# Substitutions in an antibody against a single-stranded DNA-binding protein

The target is a bacterial single-stranded DNA-binding protein, which protects exposed DNA during replication. Its site spans strands and loops, mixing charged side chains with a hydrophobic patch.

Target sequence: MDVNKAIVLGRLIKDPVAKSLPTGAEISIFTLATNYVWKDAKSKEKKENVEFHPVVCWGRIAKVANKYLTKGSQIYLEGRLKTRNWEDKSGQKHYKTEIVASEMNMLGGGKKKEEKKQDELANEEITIEEVPVDNNEK

Starting antibody Fv: VH: EVQLVQSGAEVKKPGSSVKVSCKASGYSFEAYTVHWVRQAPGQGLEWIGEIVAHDGDTKYNQKFKDRATLTVDKSTSTAYMELSSLRSEDTAVYYCARLGLGGPDGALDVWGQGTLVTVSS VL: DIQMTQSPSSVSASVGDRVTITCKASQSSIKKLAWYQQKPGKSPKLLIWKTGNLQSGVPSRFSDSGSGTDFTLTISSLQPEDFATYFCQQSDRTPWTFGGGTKVEIK

In silico complex, binder last:
Amino acid sequence: MDVNKAIVLGRLIKDPVAKSLPTGAEISIFTLATNYVWKDAKSKEKKENVEFHPVVCWGRIAKVANKYLTKGSQIYLEGRLKTRNWEDKSGQKHYKTEIVASEMNMLGGGKKKEEKKQDELANEEITIEEVPVDNNEK
Amino acid sequence: EVQLVQSGAEVKKPGSSVKVSCKASGYSFEAYTVHWVRQAPGQGLEWIGEIVAHDGDTKYNQKFKDRATLTVDKSTSTAYMELSSLRSEDTAVYYCARLGLGGPDGALDVWGQGTLVTVSS
Amino acid sequence: DIQMTQSPSSVSASVGDRVTITCKASQSSIKKLAWYQQKPGKSPKLLIWKTGNLQSGVPSRFSDSGSGTDFTLTISSLQPEDFATYFCQQSDRTPWTFGGGTKVEIK
Repeated sequence: MDVNKAIVLGRLIKDPVAKSLPTGAEISIFTLATNYVWKDAKSKEKKENVEFHPVVCWGRIAKVANKYLTKGSQIYLEGRLKTRNWEDKSGQKHYKTEIVASEMNMLGGGKKKEEKKQDELANEEITIEEVPVDNNEK
Repeated sequence: EVQLVQSGAEVKKPGSSVKVSCKASGYSFEAYTVHWVRQAPGQGLEWIGEIVAHDGDTKYNQKFKDRATLTVDKSTSTAYMELSSLRSEDTAVYYCARLGLGGPDGALDVWGQGTLVTVSS
Repeated sequence: DIQMTQSPSSVSASVGDRVTITCKASQSSIKKLAWYQQKPGKSPKLLIWKTGNLQSGVPSRFSDSGSGTDFTLTISSLQPEDFATYFCQQSDRTPWTFGGGTKVEIK
């Protein structure tokens, strides 16, 4: 059995973009930034690299993302890599690799406040239902 | 050191344009949003707009929407604000500032030194 | 647009005094309220963000409180370096708006 899994813990660089497909499926689109920090062996200086991960959420995860996530929100995200492609008007092929979310945990703000936030979303594990990205035409 | 360093003071005639630069250093520029705020002499602070460094997405205060243009150059970690059709009322110190991530949510945690723009005939 | 009204516009105070500055929003449910300090000829410096969160490197004599529409910045024991102008700012809705400022002066 093959494995296609991406796991990231990072922060949104801006608010999610909410979309609805003609089929009625709810989508959330955002980009996560993940920081990698290390100490250079030669210079002994602290070095930093940031990677950007386009994310697509469907259904229930999309609803949660669109309602509760904002710029700077920190999340743990699992999903699969999906590369989509298209041709532009000049015939040139374009590619985009995205993480299709299967699981998301919001990490901001809860633990250090020590209060029980009885907002229903804080206690809920989110299950993804995948919906086709492409609309099926008849 | 996290820094935003702006271009020098400018004197402009009414009807002209000004372009202020804001060079970032000491942090991952592309991961942040840059905001522009101005302060007329003896006055308070007025928000002009913001730009997401990663993709160039902008939001403007409607007051400036037709005259302000925010851009970024990721290769030089520099943000720019251009204001056209200048009037004497545009005389102010113009600041760039970084929107904090994680901690300073919704606040401008690092500011440039300011650029005085004087509009006079 | 959300209007932010600060009072007083100025305060005369001595070193060691407790100083209180208020900020009132024209619309309710402000959750992202920040305070800045600005000295003459200098850019603003962030003090407190999202009510109750002290920025790194800011002395603990600065605190704030409030919710909804009414917010307060307190300097518990004024120091010589605290003579400056203070601004509140909301970022709940665009355009972001600032209070008119409160100048804290030597008595």

Binder residues carry H: (heavy chain) or L: (light chain), target residues have no prefix, and numbering is sequential along each chain. Every structure and effect on binding described here comes from computation, not experiment. Each variant is built on and compared with the template, the best design so far.

## H:A31Y and H:H54I

H:Ala31 in CDR-H1 rests against Val50 and Phe52, and H:His54 in CDR-H2 against Ile13 and Phe52. Does this variant gain or lose affinity?

Result: It loses predicted affinity, by a wide margin. No reliable pose emerges, though tyrosine may be too large for the alanine's space.

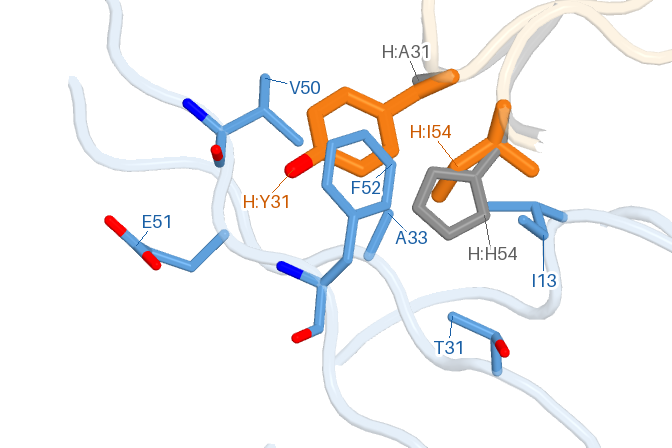
H:A31Y and H:H54I overlaid on the template's pose near Ile13, Val50 and Phe52, with old side chains gray, new ones orange and target residues blue. These views use one predicted model apiece and draw its polar contacts as dashes; some don't hold up in repeat predictions, and the text doesn't count them.

## H:S28T and H:E50D

H:Ser28 in CDR-H1 hydrogen-bonds to Glu48 and touches Val50, while H:Glu50 in CDR-H2 forms a salt bridge with Lys71. Would these substitutions compromise the binder's hold?

Result: Yes, severely, the prediction says. The binding geometry is uncertain, but the shorter aspartate may struggle to reach Lys71.

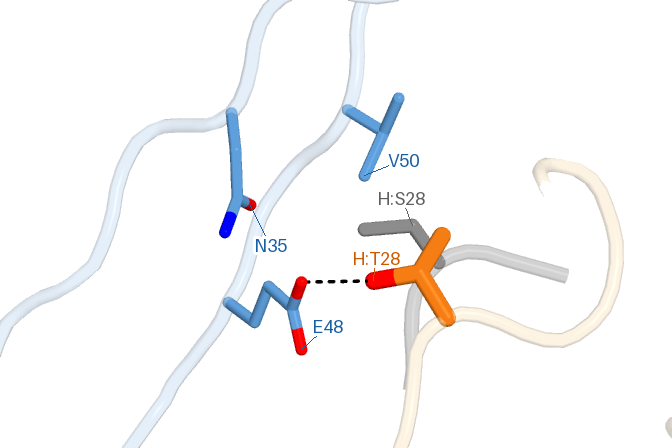
H:S28T beside the target's Asn35, Glu48 and Val50.

## H:D55P and H:G102R

H:Asp55 in CDR-H2 pairs with Lys14, and H:Gly102 in CDR-H3 grazes Arg11 and Gly72. Is this variant at least as good as the template?

Result: No, its computed binding falls far short, with no dependable pose. Removing an acid and adding a base plausibly suits these positively charged neighbors poorly.

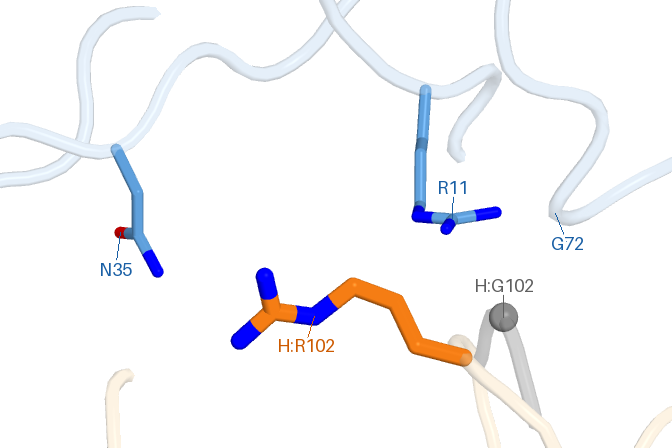
H:G102R overlaid on the template's pose near Arg11, Asn35 and Gly72.

## H:S28R and H:G102S

Arginine replaces the serine bonded to Glu48, and serine replaces the glycine near Arg11. Does affinity rise or fall?

Result: Predicted affinity falls sharply. The binder cannot be placed with confidence; arginine might complement Glu48 in charge yet be too long to fit.

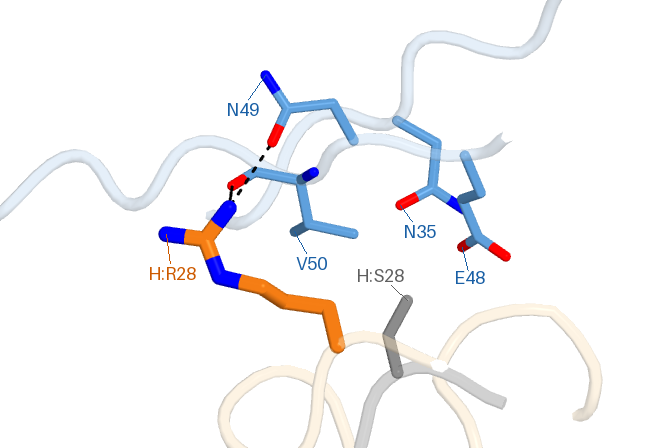
H:S28R with the target's Asn35, Glu48 and Val50.

## H:D57G and H:G102L

H:Asp57 in CDR-H2 makes a second salt bridge to Lys14, whereas H:Gly102 has only glancing contact. Is this pair likely to loosen the hold?

Result: Yes, the modelled hold is far weaker and the pose unresolved. Losing the bridge could be responsible, so leucine cannot be judged separately.

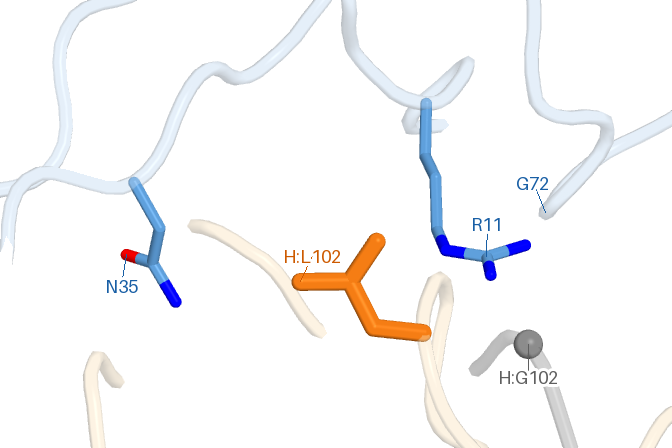
H:G102L overlaid on the template's pose beside Arg11, Asn35 and Gly72.

## H:V52W and L:N53Y

H:Val52 in CDR-H2 lies against Lys14, and L:Asn53 in CDR-L2 has no lasting target contact. Does this variant clear the template's bar?

Result: No, it is predicted to bind far less well. No trustworthy pose shows why, but tryptophan could crowd Lys14 and its partner aspartates.

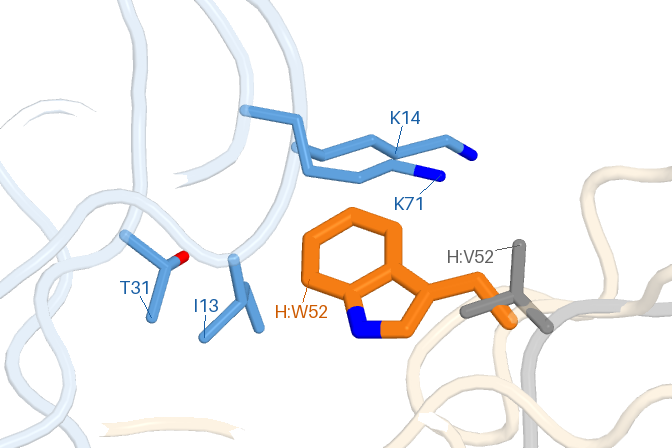
H:V52W among the target's Ile13, Lys14 and Lys71.

## H:E30M and H:E50Y

Both substitutions remove an acid: H:Glu30 in CDR-H1 leans on Phe52, and H:Glu50 pairs with Lys71. Is affinity gained or lost?

Result: Much of the computed affinity is lost, along with a definite pose. Tyrosine cannot form the salt bridge, so, as with aspartate, poorer pairing with Lys71 is a possible cause.

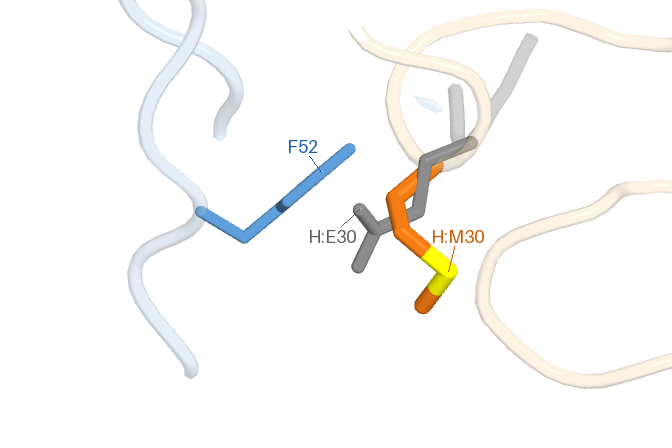
H:E30M next to the target's Phe52.

## H:H54M and H:L101D

H:His54 meets Ile13 and Phe52, while H:Leu101 in CDR-H3 brushes Leu12 and Gly72. Would the binder's grip suffer?

Result: Yes, it is expected to suffer badly. The placement is unreliable, but methionine, like isoleucine, may be a poor stand-in for the flat histidine ring.

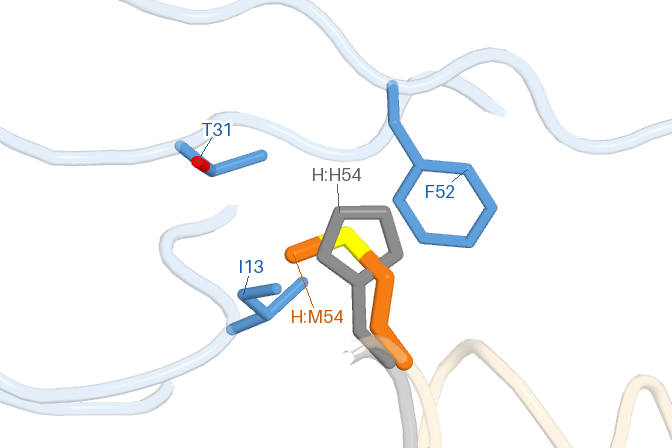
H:H54M overlaid on the template's pose near Ile13, Thr31 and Phe52.

## H:L99E and L:W49Y

H:Leu99 in CDR-H3 sits against Lys71, and the framework residue L:Trp49 makes no consistent target contact. Does this variant measure up to the template?

Result: Yes, it surpasses it in predicted binding and becomes the template, carrying both substitutions forward. H:Glu99 keeps the packing and adds a salt bridge to Lys71, while L:Tyr49 still lacks a steady partner. The bridge is the likelier explanation, although neither change is tested alone.

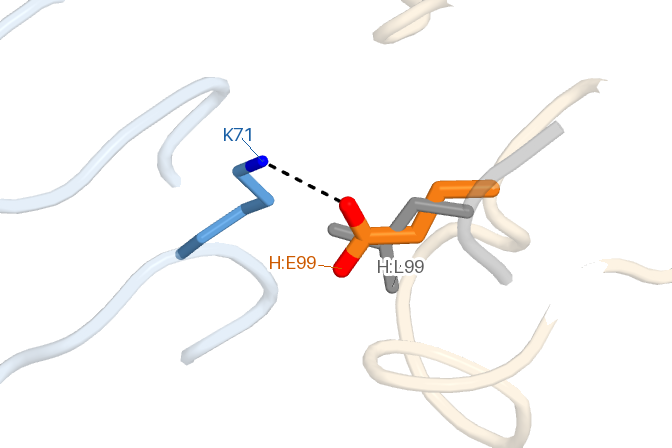
H:L99E beside the target's Lys71.

## H:V52W and H:H54M

Within CDR-H2, H:Val52 contacts Lys14 and H:His54 contacts Ile13 and Phe52. Does changing both raise or lower affinity?

Result: It greatly lowers modelled affinity and leaves the pose in doubt. Each substitution has fared poorly with another partner, suggesting that this loop needs a close fit in shape.

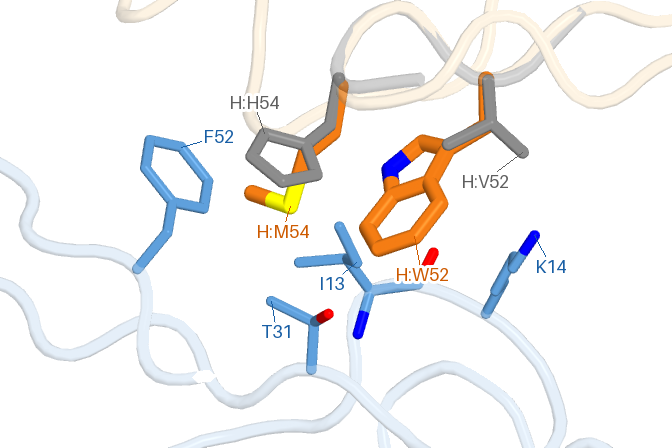
H:V52W and H:H54M overlaid on the template's pose near Ile13, Lys14 and Phe52.

## H:T33L and H:K59Y

H:Thr33 in CDR-H1 hydrogen-bonds to Lys71, while H:Lys59 in CDR-H2 has no regular target partner. Would these changes weaken the hold?

Result: Yes, the predicted weakening is large. No clear pose is available, but leucine lacks the hydroxyl that engages Lys71, which may matter.

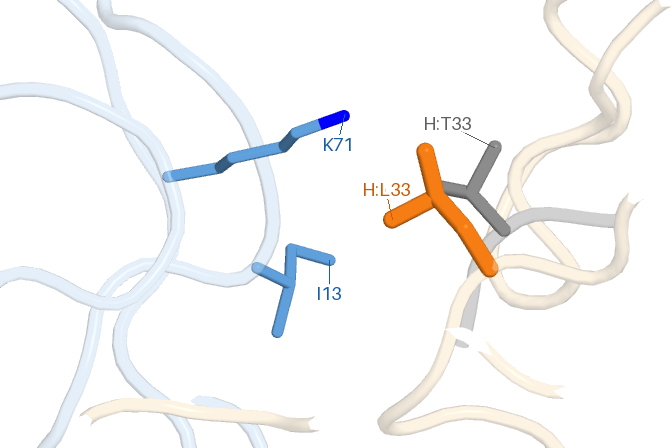
H:T33L with the target's Ile13 and Lys71.

## H:D57M and L:K50Q

H:Asp57 bridges to Lys14, and L:Lys50 in CDR-L2 lies near the similarly charged Lys111. Can this variant match the template?

Result: No, computed binding is far poorer, with no settled pose. Any relief of repulsion seems outweighed by the loss of the aspartate.

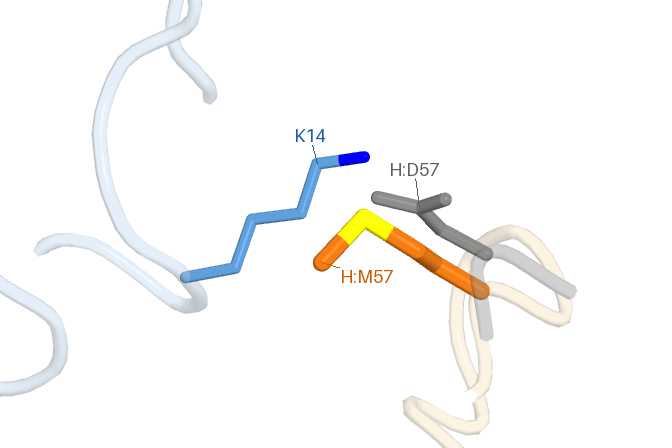
H:D57M beside the target's Lys14.

## H:E30M and L:K50Q

Methionine replaces the glutamate against Phe52, and glutamine replaces the lysine near Lys111. Does affinity improve or decline?

Result: Predicted affinity declines steeply. H:Met30 still touches Phe52, L:Gln50 has no stable contact, and H:Thr33 loses its hydrogen bond to Lys71. That loss may contribute, but the contacts do not fully explain so large a drop.

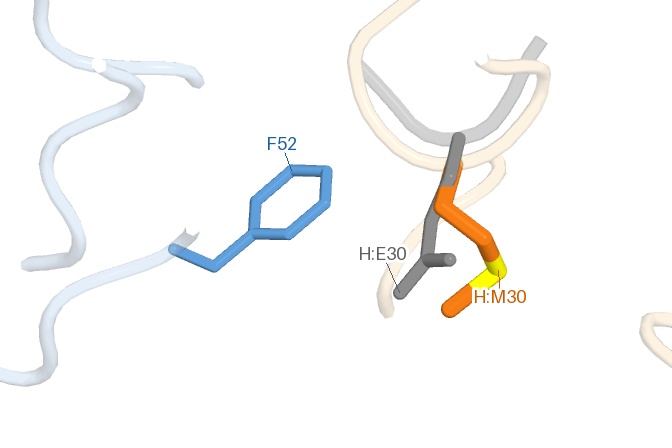
H:E30M and the target's Phe52.

## H:D57I and H:L101W

H:Asp57 pairs with Lys14, and in the current template H:Leu101 rests on Arg11. Would these substitutions undermine the hold?

Result: Yes, the expected hold is much weaker, and the pose is uncertain. Glycine, methionine and isoleucine in place of H:Asp57 all accompany large losses, pointing to its charge, though tryptophan's bulk may also hurt.

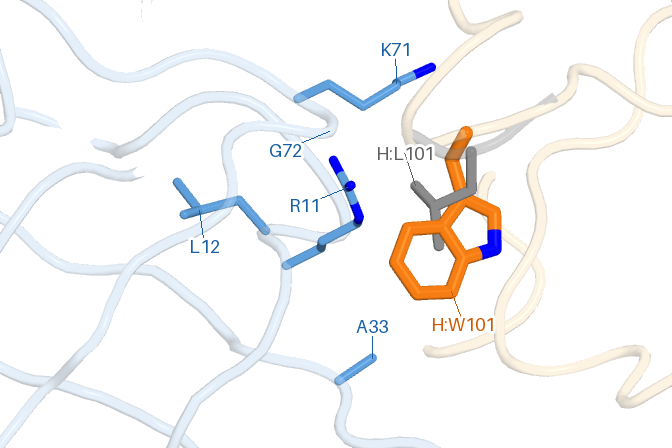
H:L101W among the target's Arg11, Leu12, Lys71 and Gly72.

## H:V52T and H:G102F

H:Val52 lies against Lys14, while H:Gly102 only skims Arg11 and Gly72. Does this variant reach the template's standard?

Result: Yes, it exceeds it in predicted binding, and both substitutions are kept. H:Thr52 retains the Lys14 contact, and H:Phe102 spreads across Arg11, Ala33, Thr34, Asn35 and Val50. The pose shifts: H:Ser28 hydrogen-bonds to the Glu48 backbone, H:Tyr32 also bonds to Glu48, and H:Ala31 regains contact with Val50. The ring probably fills space that glycine leaves empty, though threonine may share the credit. The losses with arginine, serine and leucine here could reflect either their lack of a ring or their accompanying substitutions.

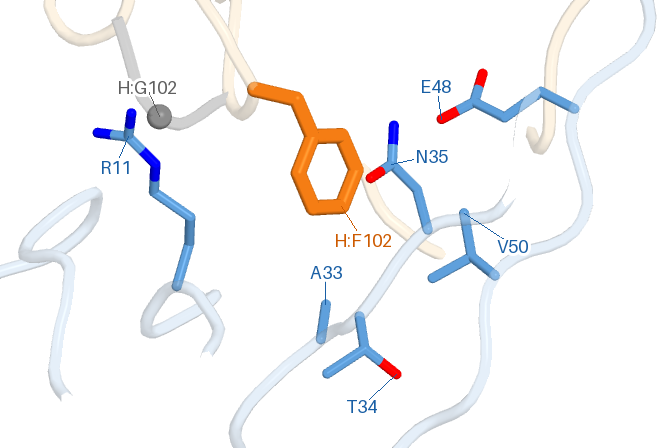
H:G102F near Arg11, Ala33, Thr34, Asn35 and Val50, with the previous binder overlaid on the new pose.

## The best design

The best design carries H:V52T, H:L99E, H:G102F and L:W49Y. Its predicted binding is far better than the start's, and its interface is modelled with moderate confidence.

Final sequence: VH: EVQLVQSGAEVKKPGSSVKVSCKASGYSFEAYTVHWVRQAPGQGLEWIGEITAHDGDTKYNQKFKDRATLTVDKSTSTAYMELSSLRSEDTAVYYCAREGLFGPDGALDVWGQGTLVTVSS VL: DIQMTQSPSSVSASVGDRVTITCKASQSSIKKLAWYQQKPGKSPKLLIYKTGNLQSGVPSRFSDSGSGTDFTLTISSLQPEDFATYFCQQSDRTPWTFGGGTKVEIK

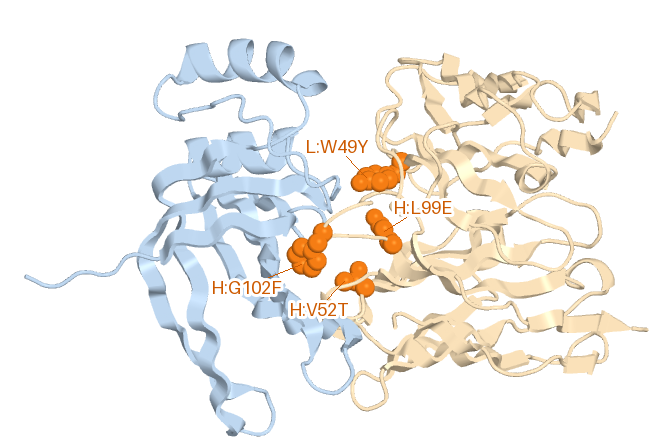
The whole final complex, with the target pale blue, the binder pale orange and side chains that differ from the start as orange spheres.

## What this target wants

The predictions favor acids around the target's basic residues: H:Asp55 and H:Asp57 at Lys14, H:Glu50 and H:Glu99 at Lys71, and H:Asp105 at Arg11. Hydrogen bonds add support, from H:Thr33 to Lys71, H:Ser28 and H:Tyr32 to Glu48, the H:Leu101 backbone to Arg11, and L:Lys32 to Thr70.

For packing, they favor aromatic H:Phe102 against the strands and a compact residue such as H:Thr52 beside Lys14. H:Glu30, small H:Ala31 and the H:His54 ring cover the patch formed by Ile13, Val50 and Phe52.

They disfavor removing or shortening the lysine-binding acids, losing the H:Thr33 hydroxyl, replacing H:Glu30 or H:His54 with aliphatic side chains, and adding bulk at heavy-chain positions 28, 31 and 52. Because every variant changes two residues, these single-position preferences remain inferences.